A tryptophan lies in the middle of this site on a Rab-GAP TBC domain-containing protein from Bilateria, surrounded by hydrophobic side chains and a polar rim. The binder is a helical miniprotein of 65 residues. All structures and effects on binding described here are computed, and none has been tested experimentally.

Target sequence: MPREQLDVVEADSFWCVSALLDTIQDNYTFAQPGIQRKIVQLKHLMSRVDRQLHQHLESHGIEYLQFAFRWMNNLLMREIPLRATIRLWDTYLSERNGFSQFHGYVCAAFLRMWSKQLQAEKDFQGIMILLQSLPTHSWGDQQICELTADAYSLMSVFEGAKNHLINESTPSAQS

Starting binder: MDIFEELRKVIEENPGLSDPGKIAIILLKRIFELGFEDDPEFAGLSFQEIIEIVKRELEEYRRRN

In silico complex, binder last:
Amino acid sequence: MPREQLDVVEADSFWCVSALLDTIQDNYTFAQPGIQRKIVQLKHLMSRVDRQLHQHLESHGIEYLQFAFRWMNNLLMREIPLRATIRLWDTYLSERNGFSQFHGYVCAAFLRMWSKQLQAEKDFQGIMILLQSLPTHSWGDQQICELTADAYSLMSVFEGAKNHLINESTPSAQS
Amino acid sequence: MDIFEELRKVIEENPGLSDPGKIAIILLKRIFELGFEDDPEFAGLSFQEIIEIVKRELEEYRRRN
Repeated sequence: MPREQLDVVEADSFWCVSALLDTIQDNYTFAQPGIQRKIVQLKHLMSRVDRQLHQHLESHGIEYLQFAFRWMNNLLMREIPLRATIRLWDTYLSERNGFSQFHGYVCAAFLRMWSKQLQAEKDFQGIMILLQSLPTHSWGDQQICELTADAYSLMSVFEGAKNHLINESTPSAQS
Repeated sequence: MDIFEELRKVIEENPGLSDPGKIAIILLKRIFELGFEDDPEFAGLSFQEIIEIVKRELEEYRRRN
């Protein structure tokens, strides 16, 4: 019997074990491998679309997990006003094949919007304070429209580069 | 408010929708529109935790139907 289930062992009913496993899964969600993979993908994307910001963050000891877990874990609802969040999510609902890939590009566009301000911060504390309290309190439809347009532009460029490499190695009617 | 009752309504109102992330968004929008975003049952829940709740309720709904 796993040690994390000691308090359940005596009852040993299916439901007690299931409830404990659900609690373990909830705690594991904080370090969920799926979110960690998405954060690694965001880091990789940023190193290509905003190398200067990426290097600034790394050189000052900022790890993407330190700020982007909340962005992925809460779908940006903790970062922007409620009305703006609803507008963003209406765009997510319209994504035919799900919104997970698009959300990654939205996070990249969101981070990049603050690139100059983040690079003006010269130490770990200044950078982290800004990342944790980005000044979005006045955001509405216009800012979300710009954010989503930028995210689609990034997705077109980055996914287009992948498709170009695939098409070059496999002859295609589309050039 | 009862999150499971509201979720069941969302599932029943969207019978062709199987994407747990989209169902979670619809549920959260409903909660916000009803003014319950500060309700203790929802305060502190992450979007990912809501997805796990949605996945379990979808499986239960499918078992009954």

The binder's second helix lays Ile25, Leu28 and Phe32 against that tryptophan, target Trp89, while Lys22 and Lys29 make polar contacts nearby. At the start of its fourth helix, Phe47 and Gln48 hydrogen-bond to the backbone of target Asn73.

## Positions 5, 47 and 48

What does E5R+F47I+Q48N do to the starting design?

The mutant ranks higher and becomes the current lead. Binder Ile47 keeps the phenylalanine's backbone hydrogen bonds to target Asn73 and Asn74, but trades Phe99 for Met77 and Trp89 as the pose shifts. Binder Asn48 preserves the glutamine's contacts, and position 5 stays off the interface. A branched aliphatic side chain may fit better at 47, though no mutation is tested alone.

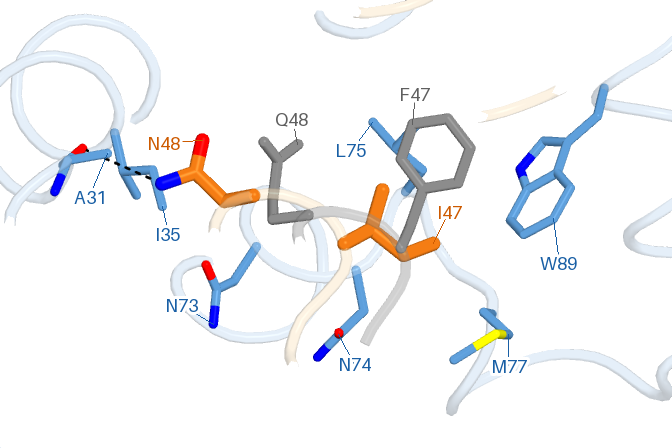
F47I+Q48N, with old side chains gray and new ones orange, beside target residues in blue, including Asn73, Met77 and Trp89. In every panel, a dashed line is a polar contact in that particular model; the description keeps to bonds found in a majority of the models.

## Position 26

How does I26Y fare in the second helix?

It ranks far lower. Binder Ile26 rests against target Leu93, whereas the tyrosine mutant cannot be placed reliably. The larger ring may not fit there.

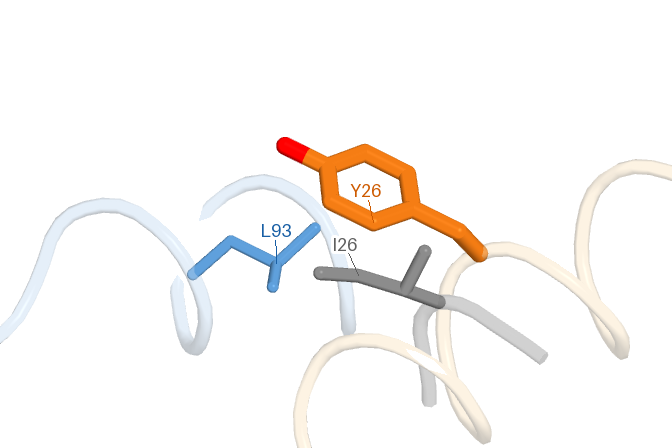
I26Y beside target Leu93.

## Positions 44 and 53

What follows when G44S+I53T adds two hydroxyl groups?

The pair is predicted to be beneficial and is carried forward. Binder Ser44, in the third helix, only grazes target Arg78, and position 53 makes no lasting contact before or after. However, the pose adjusts, and the backbones of binder Phe42 and Ala43 gain hydrogen bonds to Arg78. The benefit may therefore be indirect, and could come from either mutation.

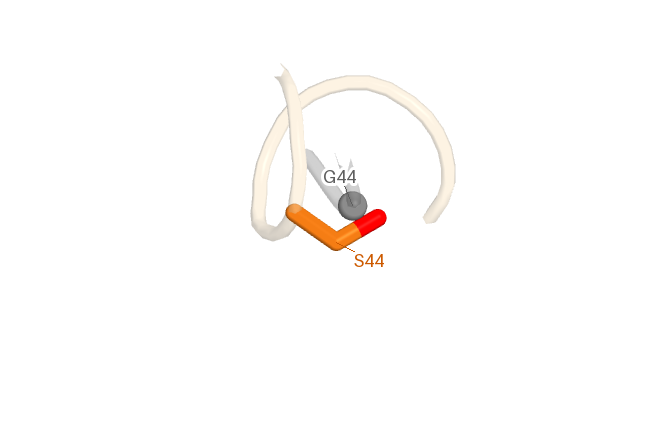
G44S, with no target residue near enough to draw.

## Positions 43, 45 and 48

Where does A43P+L45D+N48R rank?

It ranks below the current lead. Binder positions 43 and 45 lose their backbone hydrogen bonds to target Arg78. In a different pose, binder Arg48 merely brushes target Tyr28, giving up the asparagine's contacts with target Gln32, Ile35 and Asn73. Proline's rigidity or the new charges could be responsible.

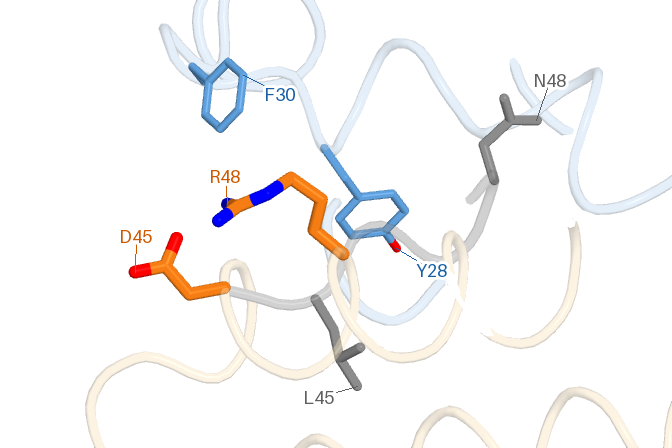
N48R+L45D near target Tyr28 and Phe30, with the old binder superposed on the new pose.

## Positions 22 and 25

What comes of placing two leucines in the second helix with K22L+I25L?

The calculation strongly disfavors it. Binder Lys22 normally hydrogen-bonds to the backbone of target Leu93 and Glu95, while Ile25 nestles among target Leu75, Trp89, Tyr92, Leu93 and Phe99. The mutant sits differently, with both leucines near target Ile86 and those contacts gone. Leucine cannot replace lysine's amino group, and its branching may also suit position 25 less well.

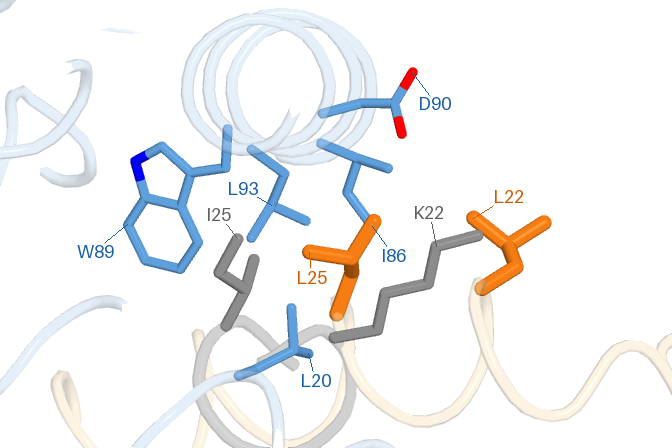
I25L+K22L near target Leu20, Ile86 and Trp89, with the old binder superposed on the new pose.

## Positions 22, 25 and 48

How does K22L+I25M+N48T compare?

This mutant ranks far lower. The binder relocates, setting Leu22 against target Ile86 and Met25 against target Ile86 and Trp89. Binder Thr48 lacks the hydrogen bonds to target Gln32 and Asn73. The new hydrophobic contacts apparently do not make up for those lost.

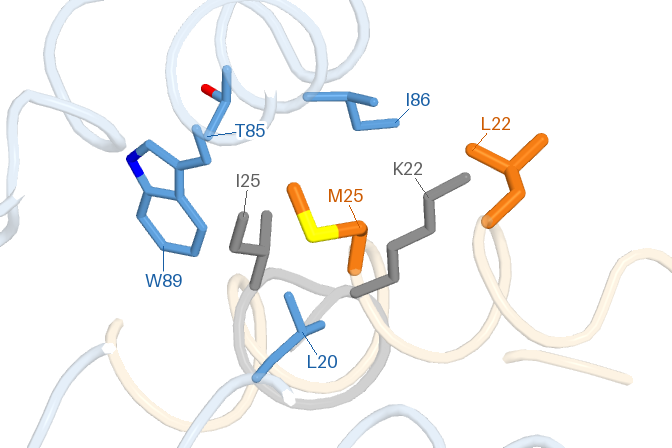
I25M+K22L near target Ile86 and Trp89, with the old binder superposed on the new pose.

## Positions 22, 25 and 43

What is the effect of K22R+I25V+A43V?

It is predicted to be strongly deleterious. No dependable pose emerges, so the new contacts are unknown. Arginine keeps the charge at binder position 22 but changes the hydrogen-bonding geometry, valine offers less bulk at 25, and valine at 43 may strain the third helix. Any of these could contribute.

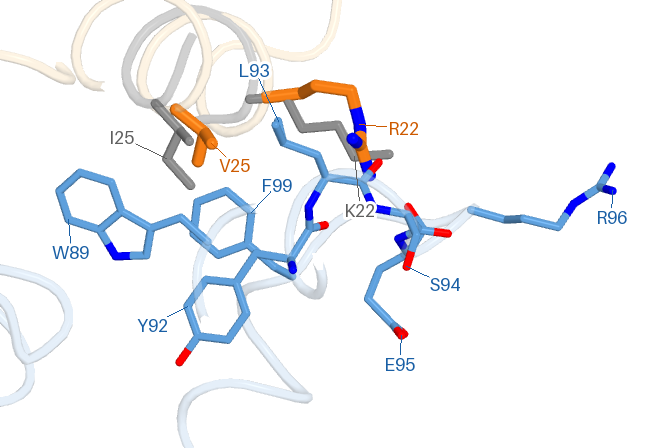
K22R+I25V laid onto the earlier pose, near target Trp89, Leu93, Glu95 and Phe99.

## Position 22

What does K22L do by itself?

It ranks lower. Binder Leu22 has no stable partner in the altered pose, whereas lysine both hydrogen-bonds to the target backbone and lies along target Leu93 and Phe99. This isolates the lysine's value, which probably comes from combining a hydrocarbon stem with a tip that can donate hydrogen bonds to carbonyls at the end of a target helix.

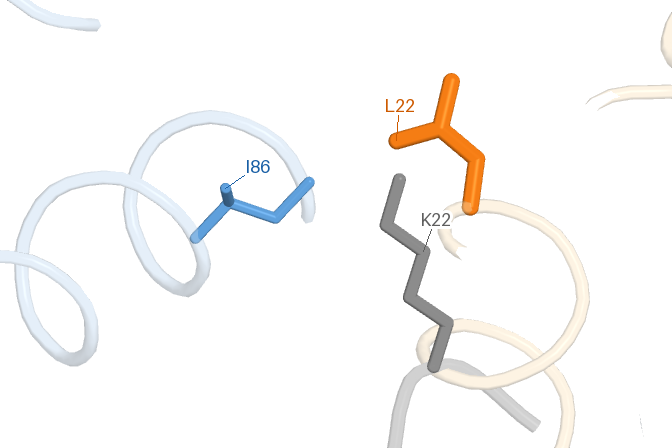
K22L near target Ile86, with the old binder superposed on the new pose.

## Positions 21, 37 and 46

How does the calculation treat G21V+E37D+S46T?

The combination is disfavored. The pose changes, and two binder loop contacts disappear: Glu37 against target Leu82, and the hydrogen bond from Ser46 to target Asn73. Binder Gly21 sits just within reach of target Phe99, so a valine there might also crowd the original arrangement.

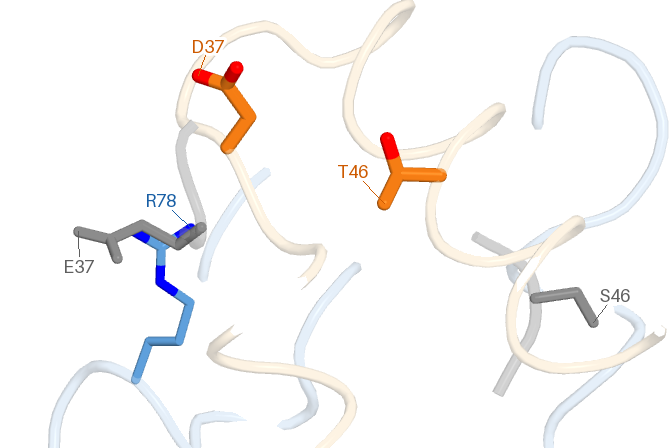
S46T+E37D near target Arg78, with the old binder superposed on the new pose.

## Positions 25, 45 and 47

What happens when I25A+L45F+I47V resizes three hydrophobic side chains?

The design ranks far lower, and its placement is uncertain. Binder Ile25 and Ile47 both cover target Leu75 and Trp89, so shortening them together plausibly leaves that patch underfilled. The phenylalanine in the binder's loop may also play a part.

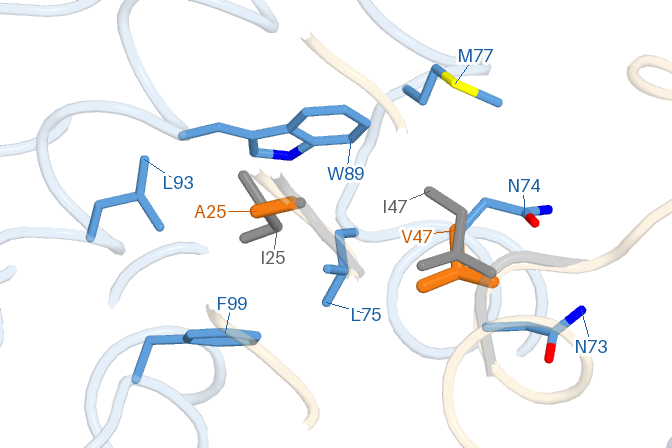
I47V+I25A laid onto the earlier pose, near target Leu75, Met77, Trp89 and Leu93.

## Position 45

How does the loop mutation L45Y turn out?

It is predicted to be deleterious. Binder Tyr45 only skims target Arg78, and the backbone hydrogen bonds from binder positions 45 and 42 to that arginine are lost. Since these are main-chain contacts, leucine may matter by shaping the loop.

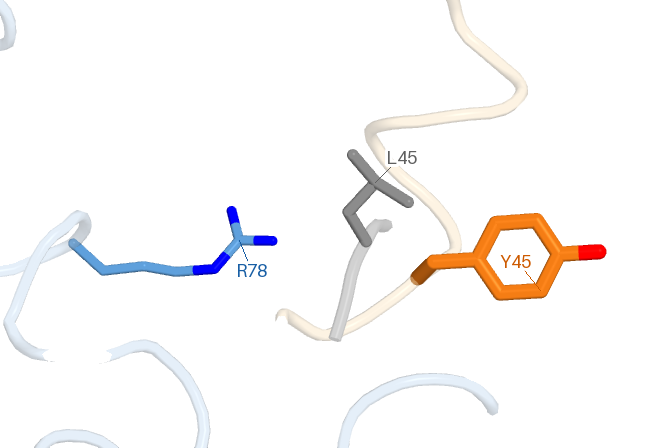
L45Y beside target Arg78.

## Positions 42 and 47

Where does F42L+I47T stand against the current lead?

It ranks far below it. Binder Leu42 loses touch with target Arg78. Binder Thr47 hydrogen-bonds to target Asn73 in a new pose, but without isoleucine's packing against Leu75, Met77 and Trp89. A small polar side chain probably suits that patch poorly, although the two mutations cannot be separated.

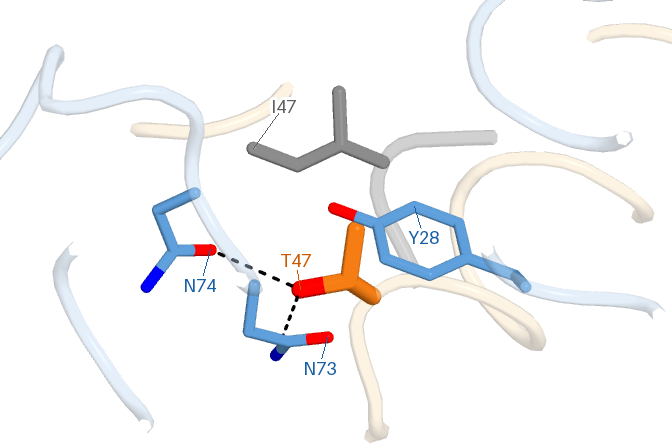
I47T near target Tyr28, Asn73 and Asn74, with the old binder superposed on the new pose.

## Position 19

What does removing a charge with D19N do?

The mutation is strongly disfavored, and the binder adopts another pose. Binder Asp19 makes only glancing contact with target Gly98, and Asn19 has no steady partner, so the contacts do not explain the result. One possibility is that aspartate stabilizes the start of the second helix from the preceding loop.

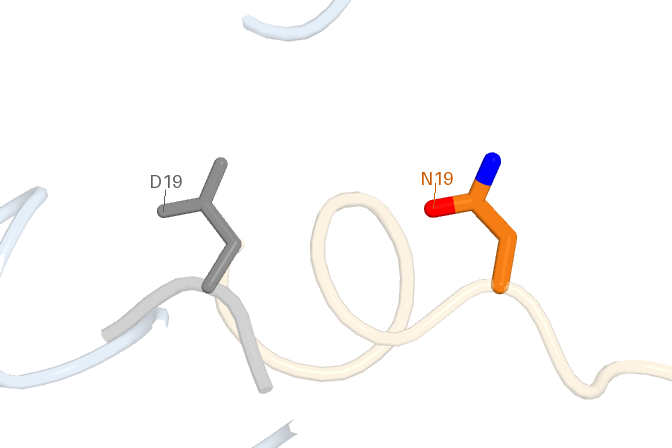
D19N, with the old binder superposed on the new pose and no target residue near enough to draw.

## Position 29

How does K29G affect the design?

It ranks lower. The salt bridge from binder Lys29 to target Asp90 vanishes, leaving glycine faintly touching target Ile86 in a different pose. Both the lost charge pair and glycine's tendency to loosen helices are plausible causes.

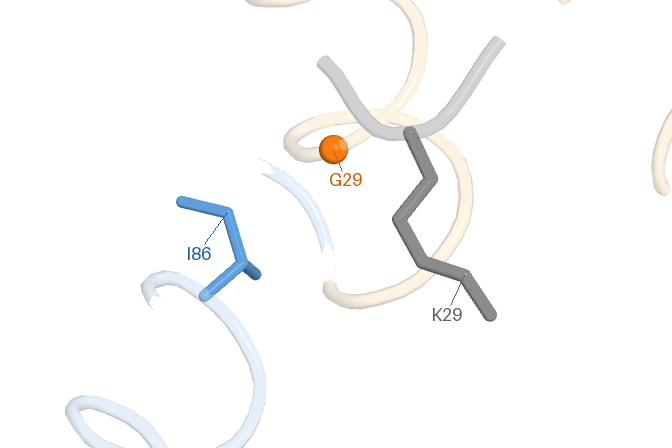
K29G near target Ile86, with the old binder superposed on the new pose.

## Position 28

What results from L28S in the second helix?

The calculation strongly favors it, making this mutant the current lead. Binder Ser28 still sits against target Trp89, as leucine does. The pose shifts, and the binder gives up Glu37's contact with target Leu82 and Phe42's hydrogen bond to target Arg78. These changes do not account for the gain, though a smaller side chain may let the helix settle more comfortably over the tryptophan.

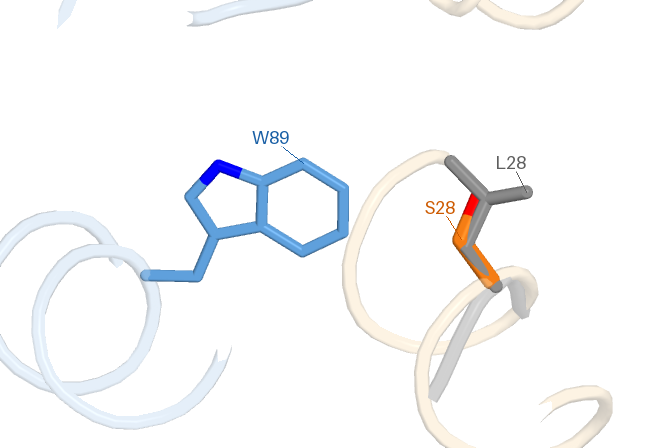
L28S beside target Trp89, with the old binder superposed on the new pose.

## Positions 22, 25 and 63

What is predicted for K22Y+I25V+R63H?

The mutant ranks far below the current lead and yields no trustworthy pose. Binder Arg63 has no steady target contact, so the likelier causes are at 22 and 25. Tyrosine may be unable to reproduce lysine's bonds to the target backbone, and valine may underfill the hydrophobic patch.

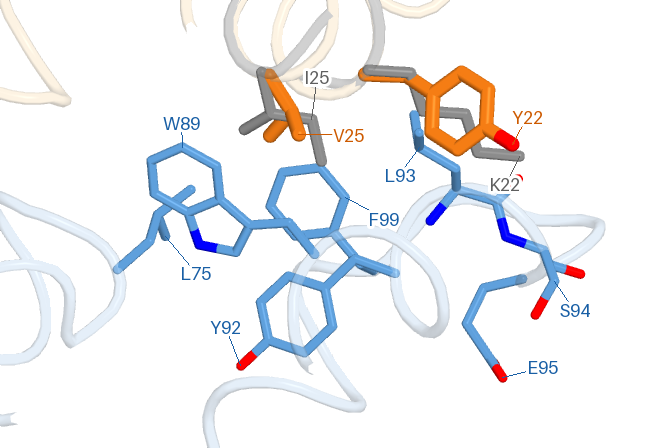
K22Y+I25V laid onto the earlier pose, near target Trp89, Tyr92, Leu93 and Phe99.

## Positions 19, 22 and 56

How does D19E+K22I+R56T fare?

It is strongly disfavored, with no reliable placement. Binder Ile22 lacks the amino group for bonding to target Leu93 and Glu95, and Glu19 lengthens a side chain at a sensitive position. Either may matter more than replacing binder Arg56, which lies off the interface.

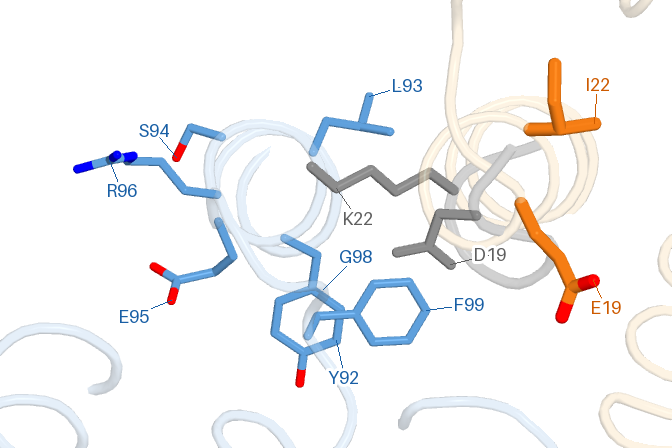
K22I+D19E laid onto the earlier pose, near target Leu93, Glu95, Gly98 and Phe99.

## The resulting design

The best design carries E5R+L28S+G44S+F47I+Q48N+I53T. It ranks far higher than the start, and its interface is predicted with confidence.

Final binder: MDIFRELRKVIEENPGLSDPGKIAIILSKRIFELGFEDDPEFASLSINEIIETVKRELEEYRRRN

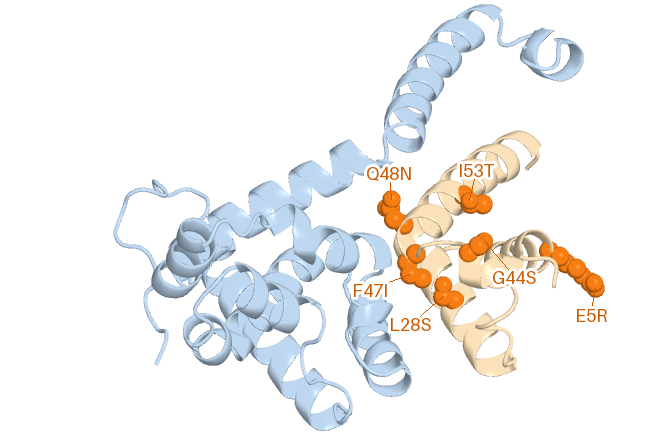
The final complex, with the target pale blue, the binder pale orange and side chains that differ from the start as orange spheres.

What does this target want from a binder?

The predictions favor hydrophobic packing around target Trp89, flanked by polar contacts. On the binder's second helix, Ile25 fills the central patch, Ile26 meets target Leu93, and Phe32 covers target Met77, Leu82 and Trp89. Small Ser28 is preferred to leucine. Binder Lys22 supplies hydrogen bonds to the target backbone, and Lys29 pairs with target Asp90. At the start of the binder's fourth helix, Ser46, Ile47 and Asn48 hydrogen-bond to target Asn73, with Ile47 adding aliphatic packing.

Single mutations in the binder argue against leucine at 22, tyrosine at 26 or 45, glycine at 29 and asparagine at 19. Every mutant that replaces Ile25 or Ile47 also ranks far lower, so the predictions favor keeping both, although those replacements always come with other mutations.